Biochemist: Which surface of translation initiation factor eIF1 does this minibinder cover?

The target sequence is: MSTSIENLKSFDPFADTGDDDTQSTNYIHIRCQQRNGRKTITTVQGVPAEYDLKRILKTLKKDFGCNGHINKDEELGDILQLQGDQRGKVMEFLTSALQIDKKTIQVHGF

The 63-residue starting binder is: SLLEDIMDMLQDFEDAGKSMFDDMDIFLDDNGIEGEAQRALEDMKRDFERMMRDLRRYFRNNL

Computed backbone of the complex, before any changes:
Amino acid sequence: MSTSIENLKSFDPFADTGDDDTQSTNYIHIRCQQRNGRKTITTVQGVPAEYDLKRILKTLKKDFGCNGHINKDEELGDILQLQGDQRGKVMEFLTSALQIDKKTIQVHGF
Amino acid sequence: SLLEDIMDMLQDFEDAGKSMFDDMDIFLDDNGIEGEAQRALEDMKRDFERMMRDLRRYFRNNL
């Protein structure tokens, strides 16, 4: 394995095996969280500030037919929360409608 | 348990309320309404969140 260090990327093949918060790149994290055995929520963290998260929220609530709101976090920034498991629909929206590189998006399981 | 069911219902209600407040915030932005109305809406959302926290504490302490 090459020991060359590049400031903005990982050439580490082990990064493909799981969540990796040690990378120097900013990732958008899509998580599904189970609340009470039957109900789930989807959270989207790390959407770049150049995007209007309020408008994204409005669009997603309309297109997915779900409730949602934005949680403010002092450390993690604004976090989009949607009713239900919307991980796939969110990934498709980010890549197709917003043209965000899917390499910068991490979809996490339960 | 009854307590877990109540807490879940309260969380659902809080999520729906936050969703409504964000819809109202977007409506104000879309119509160019700034200043006092935005601050009043933020205050209402904060008061709602405080009420929900107090309700959760009440049920947790009394059930």

Structural biologist: Its first helix lies across the target's Arg35–Lys39 loop, the strands carrying His69 and Gln81, and a helix bearing Lys54, Arg55, Lys58 and Lys61. Every structure and binding outcome here is a computer prediction rather than a measurement.

Biochemist: Taking the best design so far as the baseline, what does p.Gln11Asp do in that first helix?

Structural biologist: It is predicted to boost binding and becomes the baseline. Glutamine simply rests against target Arg35, whereas aspartate adds a salt bridge to it and hydrogen bonds to neighbouring Asn36. Binder Glu4 and Asp5 also gain salt bridges to target Arg38, so the shorter side chain may seat the whole loop better.

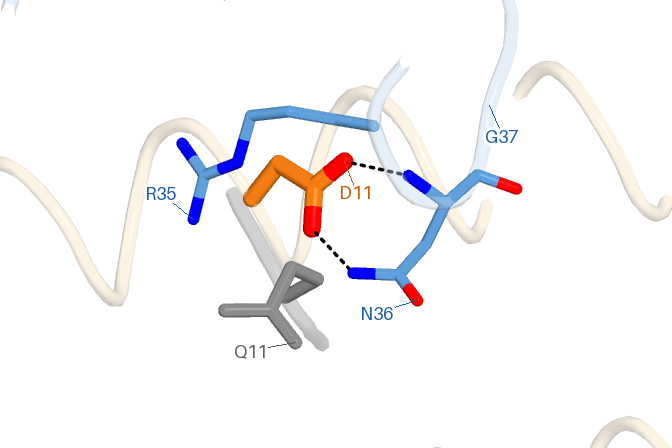
The p.Gln11Asp site with target Arg35, Asn36 and Gly37, showing the old side chain in gray, the new in orange and target residues in blue. Throughout, dashed lines are the polar contacts of just the one model drawn; a bond that most other predictions lack is treated as absent in the text.

Biochemist: What about p.Glu4Lys, near the start of the helix?

Structural biologist: That mutant scores below the baseline. Glutamate pairs with target Arg38, while lysine only grazes it and Asn36. A positive side chain probably suits this basic loop poorly.

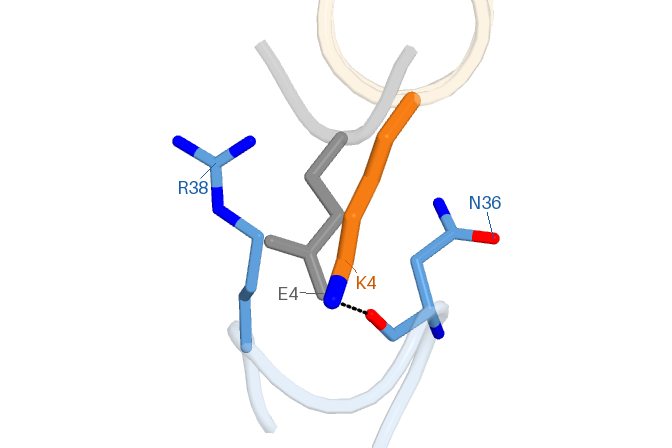
Substitution p.Glu4Lys with target Asn36 and Arg38.

Biochemist: And p.Arg56Lys, in the second helix?

Structural biologist: Predicted binding is weaker. Both side chains put a positive charge near target Arg35, but only arginine lies against Asn36. Lysine seems to keep the repulsion while giving up a compensating contact.

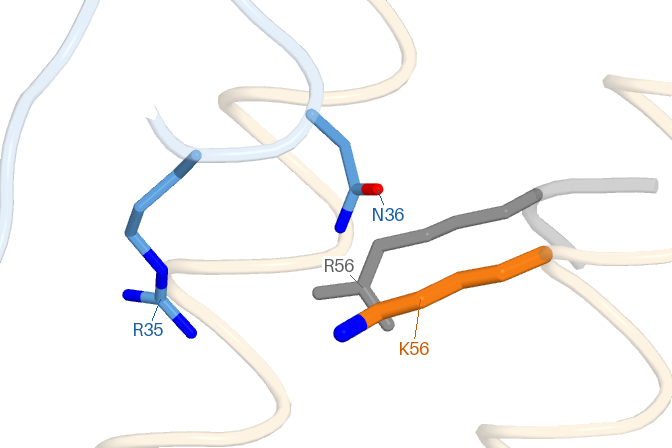
Substitution p.Arg56Lys with target Arg35 and Asn36.

Biochemist: Back at binder position 11, how does p.Asp11Asn fare?

Structural biologist: It scores about level with the baseline, so aspartate stays. Asparagine still touches target Arg35 but loses the salt bridge and hydrogen bonds, while binder Asp8 gains a hydrogen bond to target Asn36. Short length may therefore matter more here than charge.

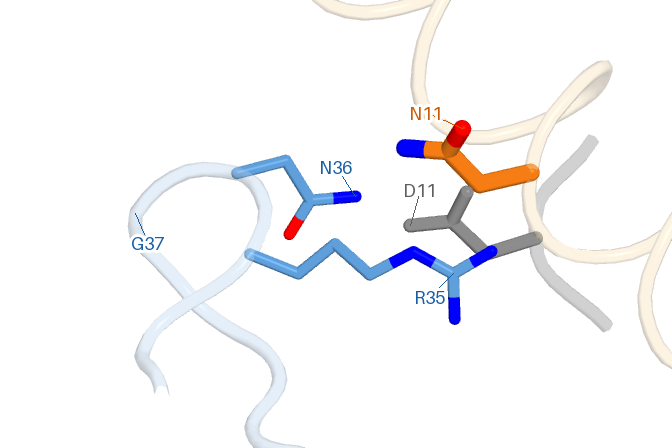
Substitution p.Asp11Asn with target Arg35, Asn36 and Gly37.

Biochemist: What does the same exchange do one turn along, in p.Asp15Asn?

Structural biologist: It is predicted to diminish binding sharply. Aspartate forms a salt bridge with target Arg35 and hydrogen bonds with Asn67, His69 and Gln83. With asparagine, the binder cannot be placed reliably. Since the two are similar in size, the lost charge is a likely cause.

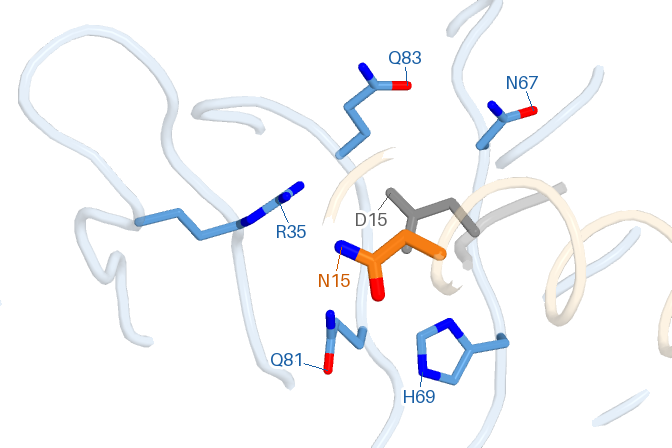
Substitution p.Asp15Asn with target Arg35, Asn67, His69, Gln81 and Gln83.

Biochemist: And the longer amide, p.Asp15Gln?

Structural biologist: It scores far below the baseline, again without a dependable bound arrangement. Extra reach apparently cannot replace the carboxylate that pairs with target Arg35.

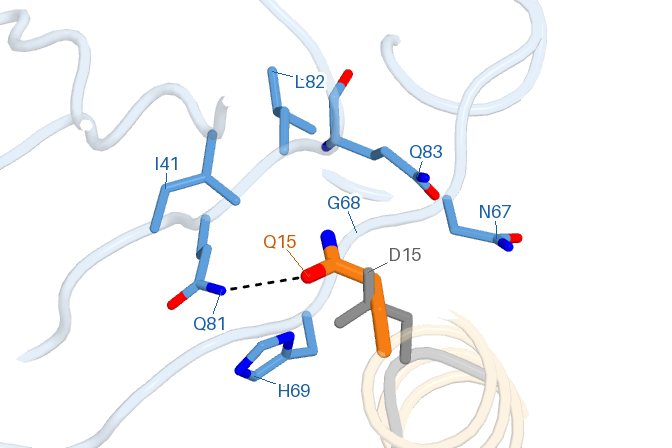
Substitution p.Asp15Gln with target residues including Asn67, His69, Gln81 and Gln83.

Biochemist: How about p.Asp5Leu, early in the first helix?

Structural biologist: Predicted binding is much weaker. Aspartate's salt bridge to target Arg38 disappears, and leucine finds no lasting partner. Binder Glu4 also loses hold of that arginine, suggesting that the two acids work together.

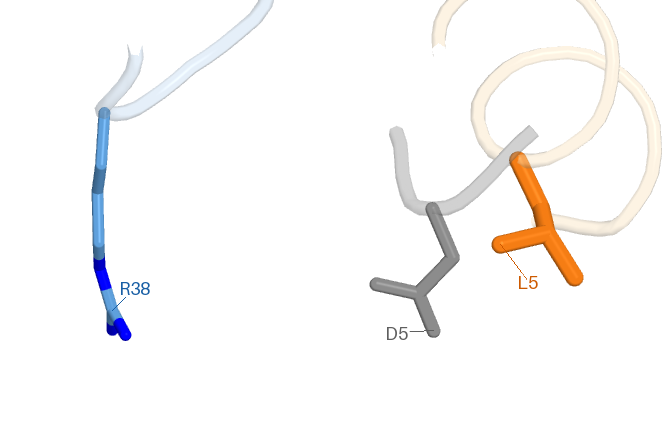
Substitution p.Asp5Leu with target Arg38.

Biochemist: What happens with a polar residue there, p.Asp5Gln?

Structural biologist: This mutant also scores far below the baseline. Glutamine makes no stable contact, and binder positions 4 and 5 both lose target Arg38. Binder Asp8 gains a salt bridge to target Lys39, which appears insufficient to compensate.

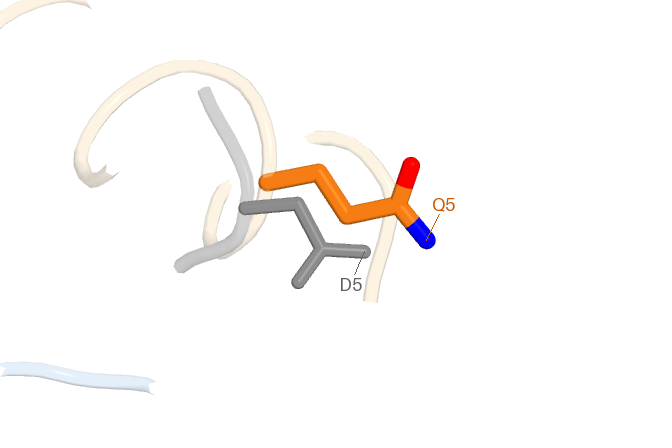
Substitution p.Asp5Gln, with the old binder laid onto the new pose and no target residue near enough to draw.

Biochemist: And an aromatic one, p.Asp5Tyr?

Structural biologist: It is predicted to diminish binding greatly. There is no trustworthy placement from which to read new contacts. All three replacements remove the negative charge facing target Arg38, which plausibly explains their shared outcome.

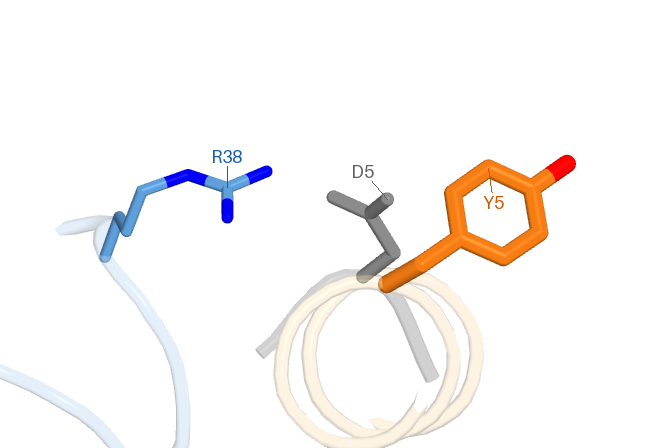
The p.Asp5Tyr mutant laid onto the earlier design's pose, with target Arg38.

Biochemist: At the other end of that helix, what does p.Asp30Met do?

Structural biologist: Predicted binding is weaker. Aspartate forms a salt bridge with target Arg55, while methionine settles against nothing on the target. An ion pair seems to be lost with no hydrophobic contact in return.

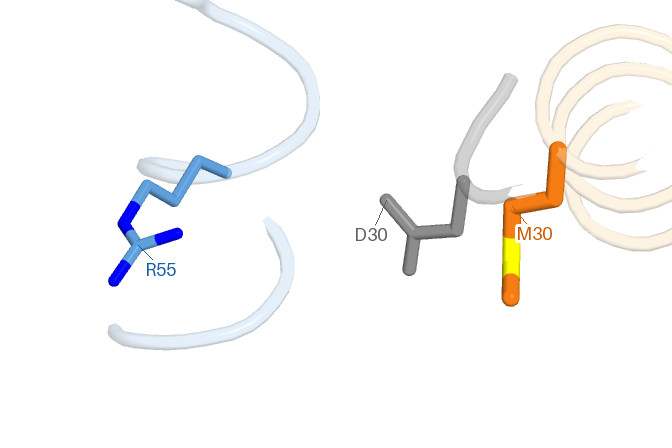
Substitution p.Asp30Met with target Arg55.

Biochemist: And next door, p.Asp29Leu?

Structural biologist: It scores below the baseline. Aspartate only brushes target Arg55, and leucine has no persistent contact, so the contacts explain little. Longer-range attraction to the basic target helix might contribute.

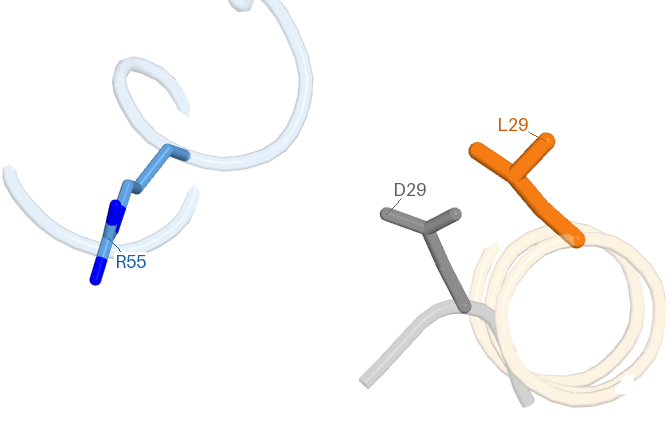
Substitution p.Asp29Leu with target Arg55.

Biochemist: How does p.Arg60His fare in the second helix?

Structural biologist: Predicted binding is essentially unchanged, and the baseline keeps arginine. Its hydrogen bond to target Asn36 looks dispensable, since histidine forms nothing steady in its place.

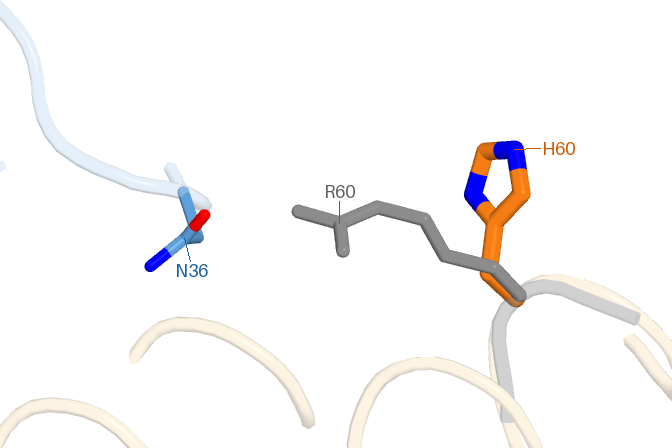
Substitution p.Arg60His with target Asn36.

Biochemist: Returning to the middle of the first helix, what about p.Asp15His?

Structural biologist: It scores far below the baseline, and how it would sit on the target is uncertain. Like the two amides, histidine lacks the negative charge to pair with target Arg35, which supports the same explanation.

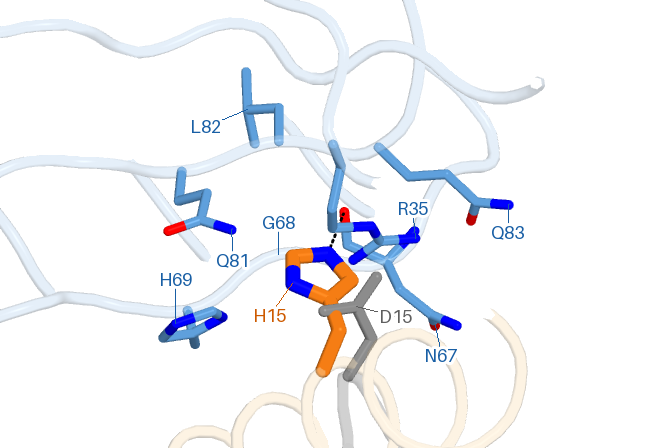
Substitution p.Asp15His with target residues including Arg35, Asn67, His69 and Gln83.

Biochemist: What does shortening the adjacent acid do, with p.Glu14Asp?

Structural biologist: Predicted binding is stronger, and this substitution joins the baseline. Either acid forms a salt bridge with target Arg35. Elsewhere, binder Asp8 and Asp12 now nestle against target Arg38 and Lys39 respectively, while binder Asp15 loses target Gln83. The shorter acid may adjust the fit along the loop, though the contacts give no clear cause.

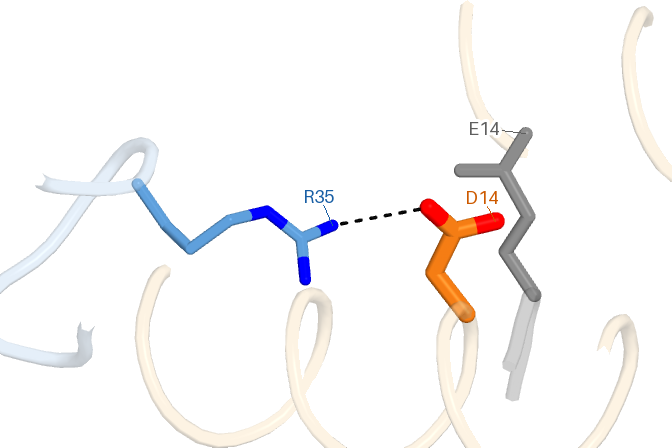
Substitution p.Glu14Asp with target Arg35.

Biochemist: And p.Asp22Ser, two turns farther on?

Structural biologist: It scores above the new baseline and is carried forward. Both residues lie against target His69, and serine gives up a hydrogen bond to the backbone of target Ile70. That does not explain the gain, although a small neutral group may cost less to strip of water than a carboxylate.

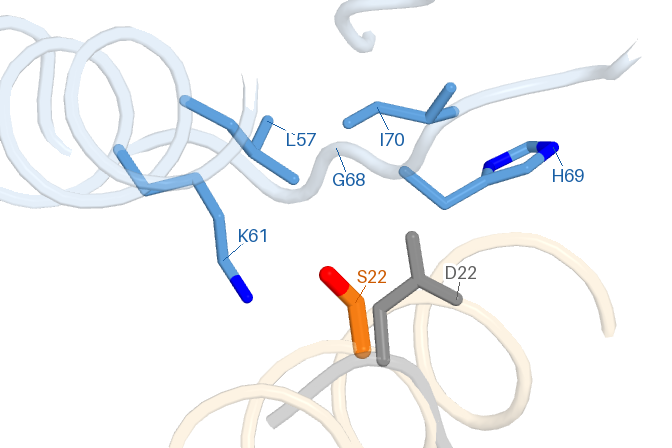
Substitution p.Asp22Ser with target Leu57, Lys61, Gly68, His69 and Ile70.

Biochemist: Between those positions, what about p.Lys18Ala?

Structural biologist: It scores about the same as the baseline, so lysine remains. Alanine preserves the contact with target His69, and binder Asp25 gains a salt bridge to target Lys54. Lysine's length and charge appear unnecessary.

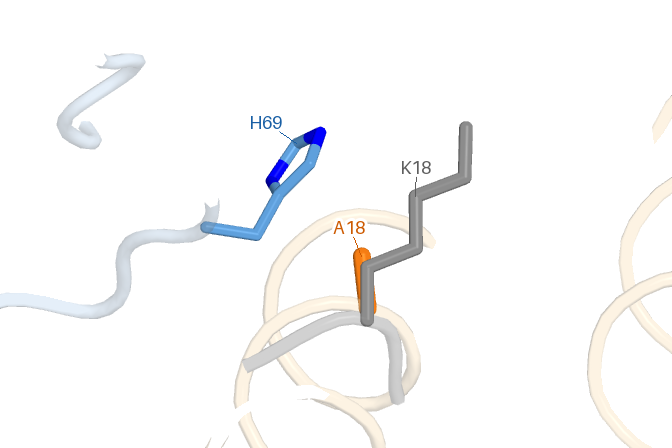
Substitution p.Lys18Ala with target His69.

Biochemist: Which design comes out best overall?

Structural biologist: The one carrying p.Gln11Asp/p.Glu14Asp/p.Asp22Ser. Its predicted binding is much stronger than the starting design's, and its interface is modelled with confidence.

Its sequence is: SLLEDIMDMLDDFDDAGKSMFSDMDIFLDDNGIEGEAQRALEDMKRDFERMMRDLRRYFRNNL

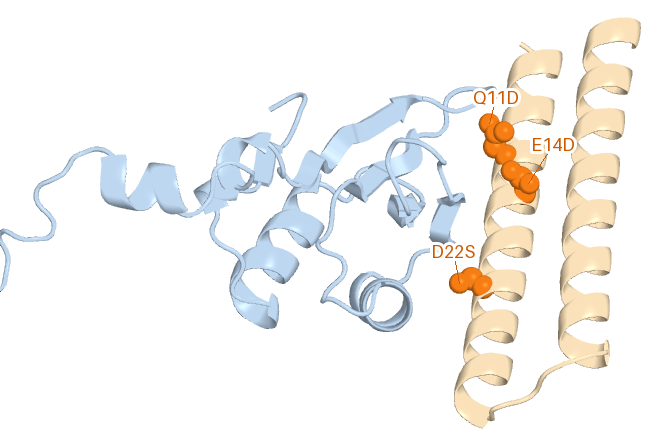
The final complex, with the target pale blue, the binder pale orange and side chains that differ from the start as orange spheres.

Biochemist: So what does this target want from a binder?

Structural biologist: The predictions favor a helix that presents acids to the target's basic residues. Binder Asp5, facing target Arg38, and binder Asp15, facing target Arg35, are the most sensitive positions tested. Binder Glu4 supports the pairing with target Arg38, while binder Asp29 and Asp30 meet target Lys54 and Arg55 in the final complex.

They also favor short side chains on the binder: aspartate or asparagine at 11, aspartate over glutamate at 14, and serine over aspartate at 22, beside target His69. More negative charge is therefore not favored everywhere. Binder positions 18 and 60 tolerate the replacements tried, while 56 prefers arginine to lysine. They argue against reversing the binder's charge at 4, putting hydrophobic residues at 29 or 30 and, above all, removing the carboxylate at 5 or 15.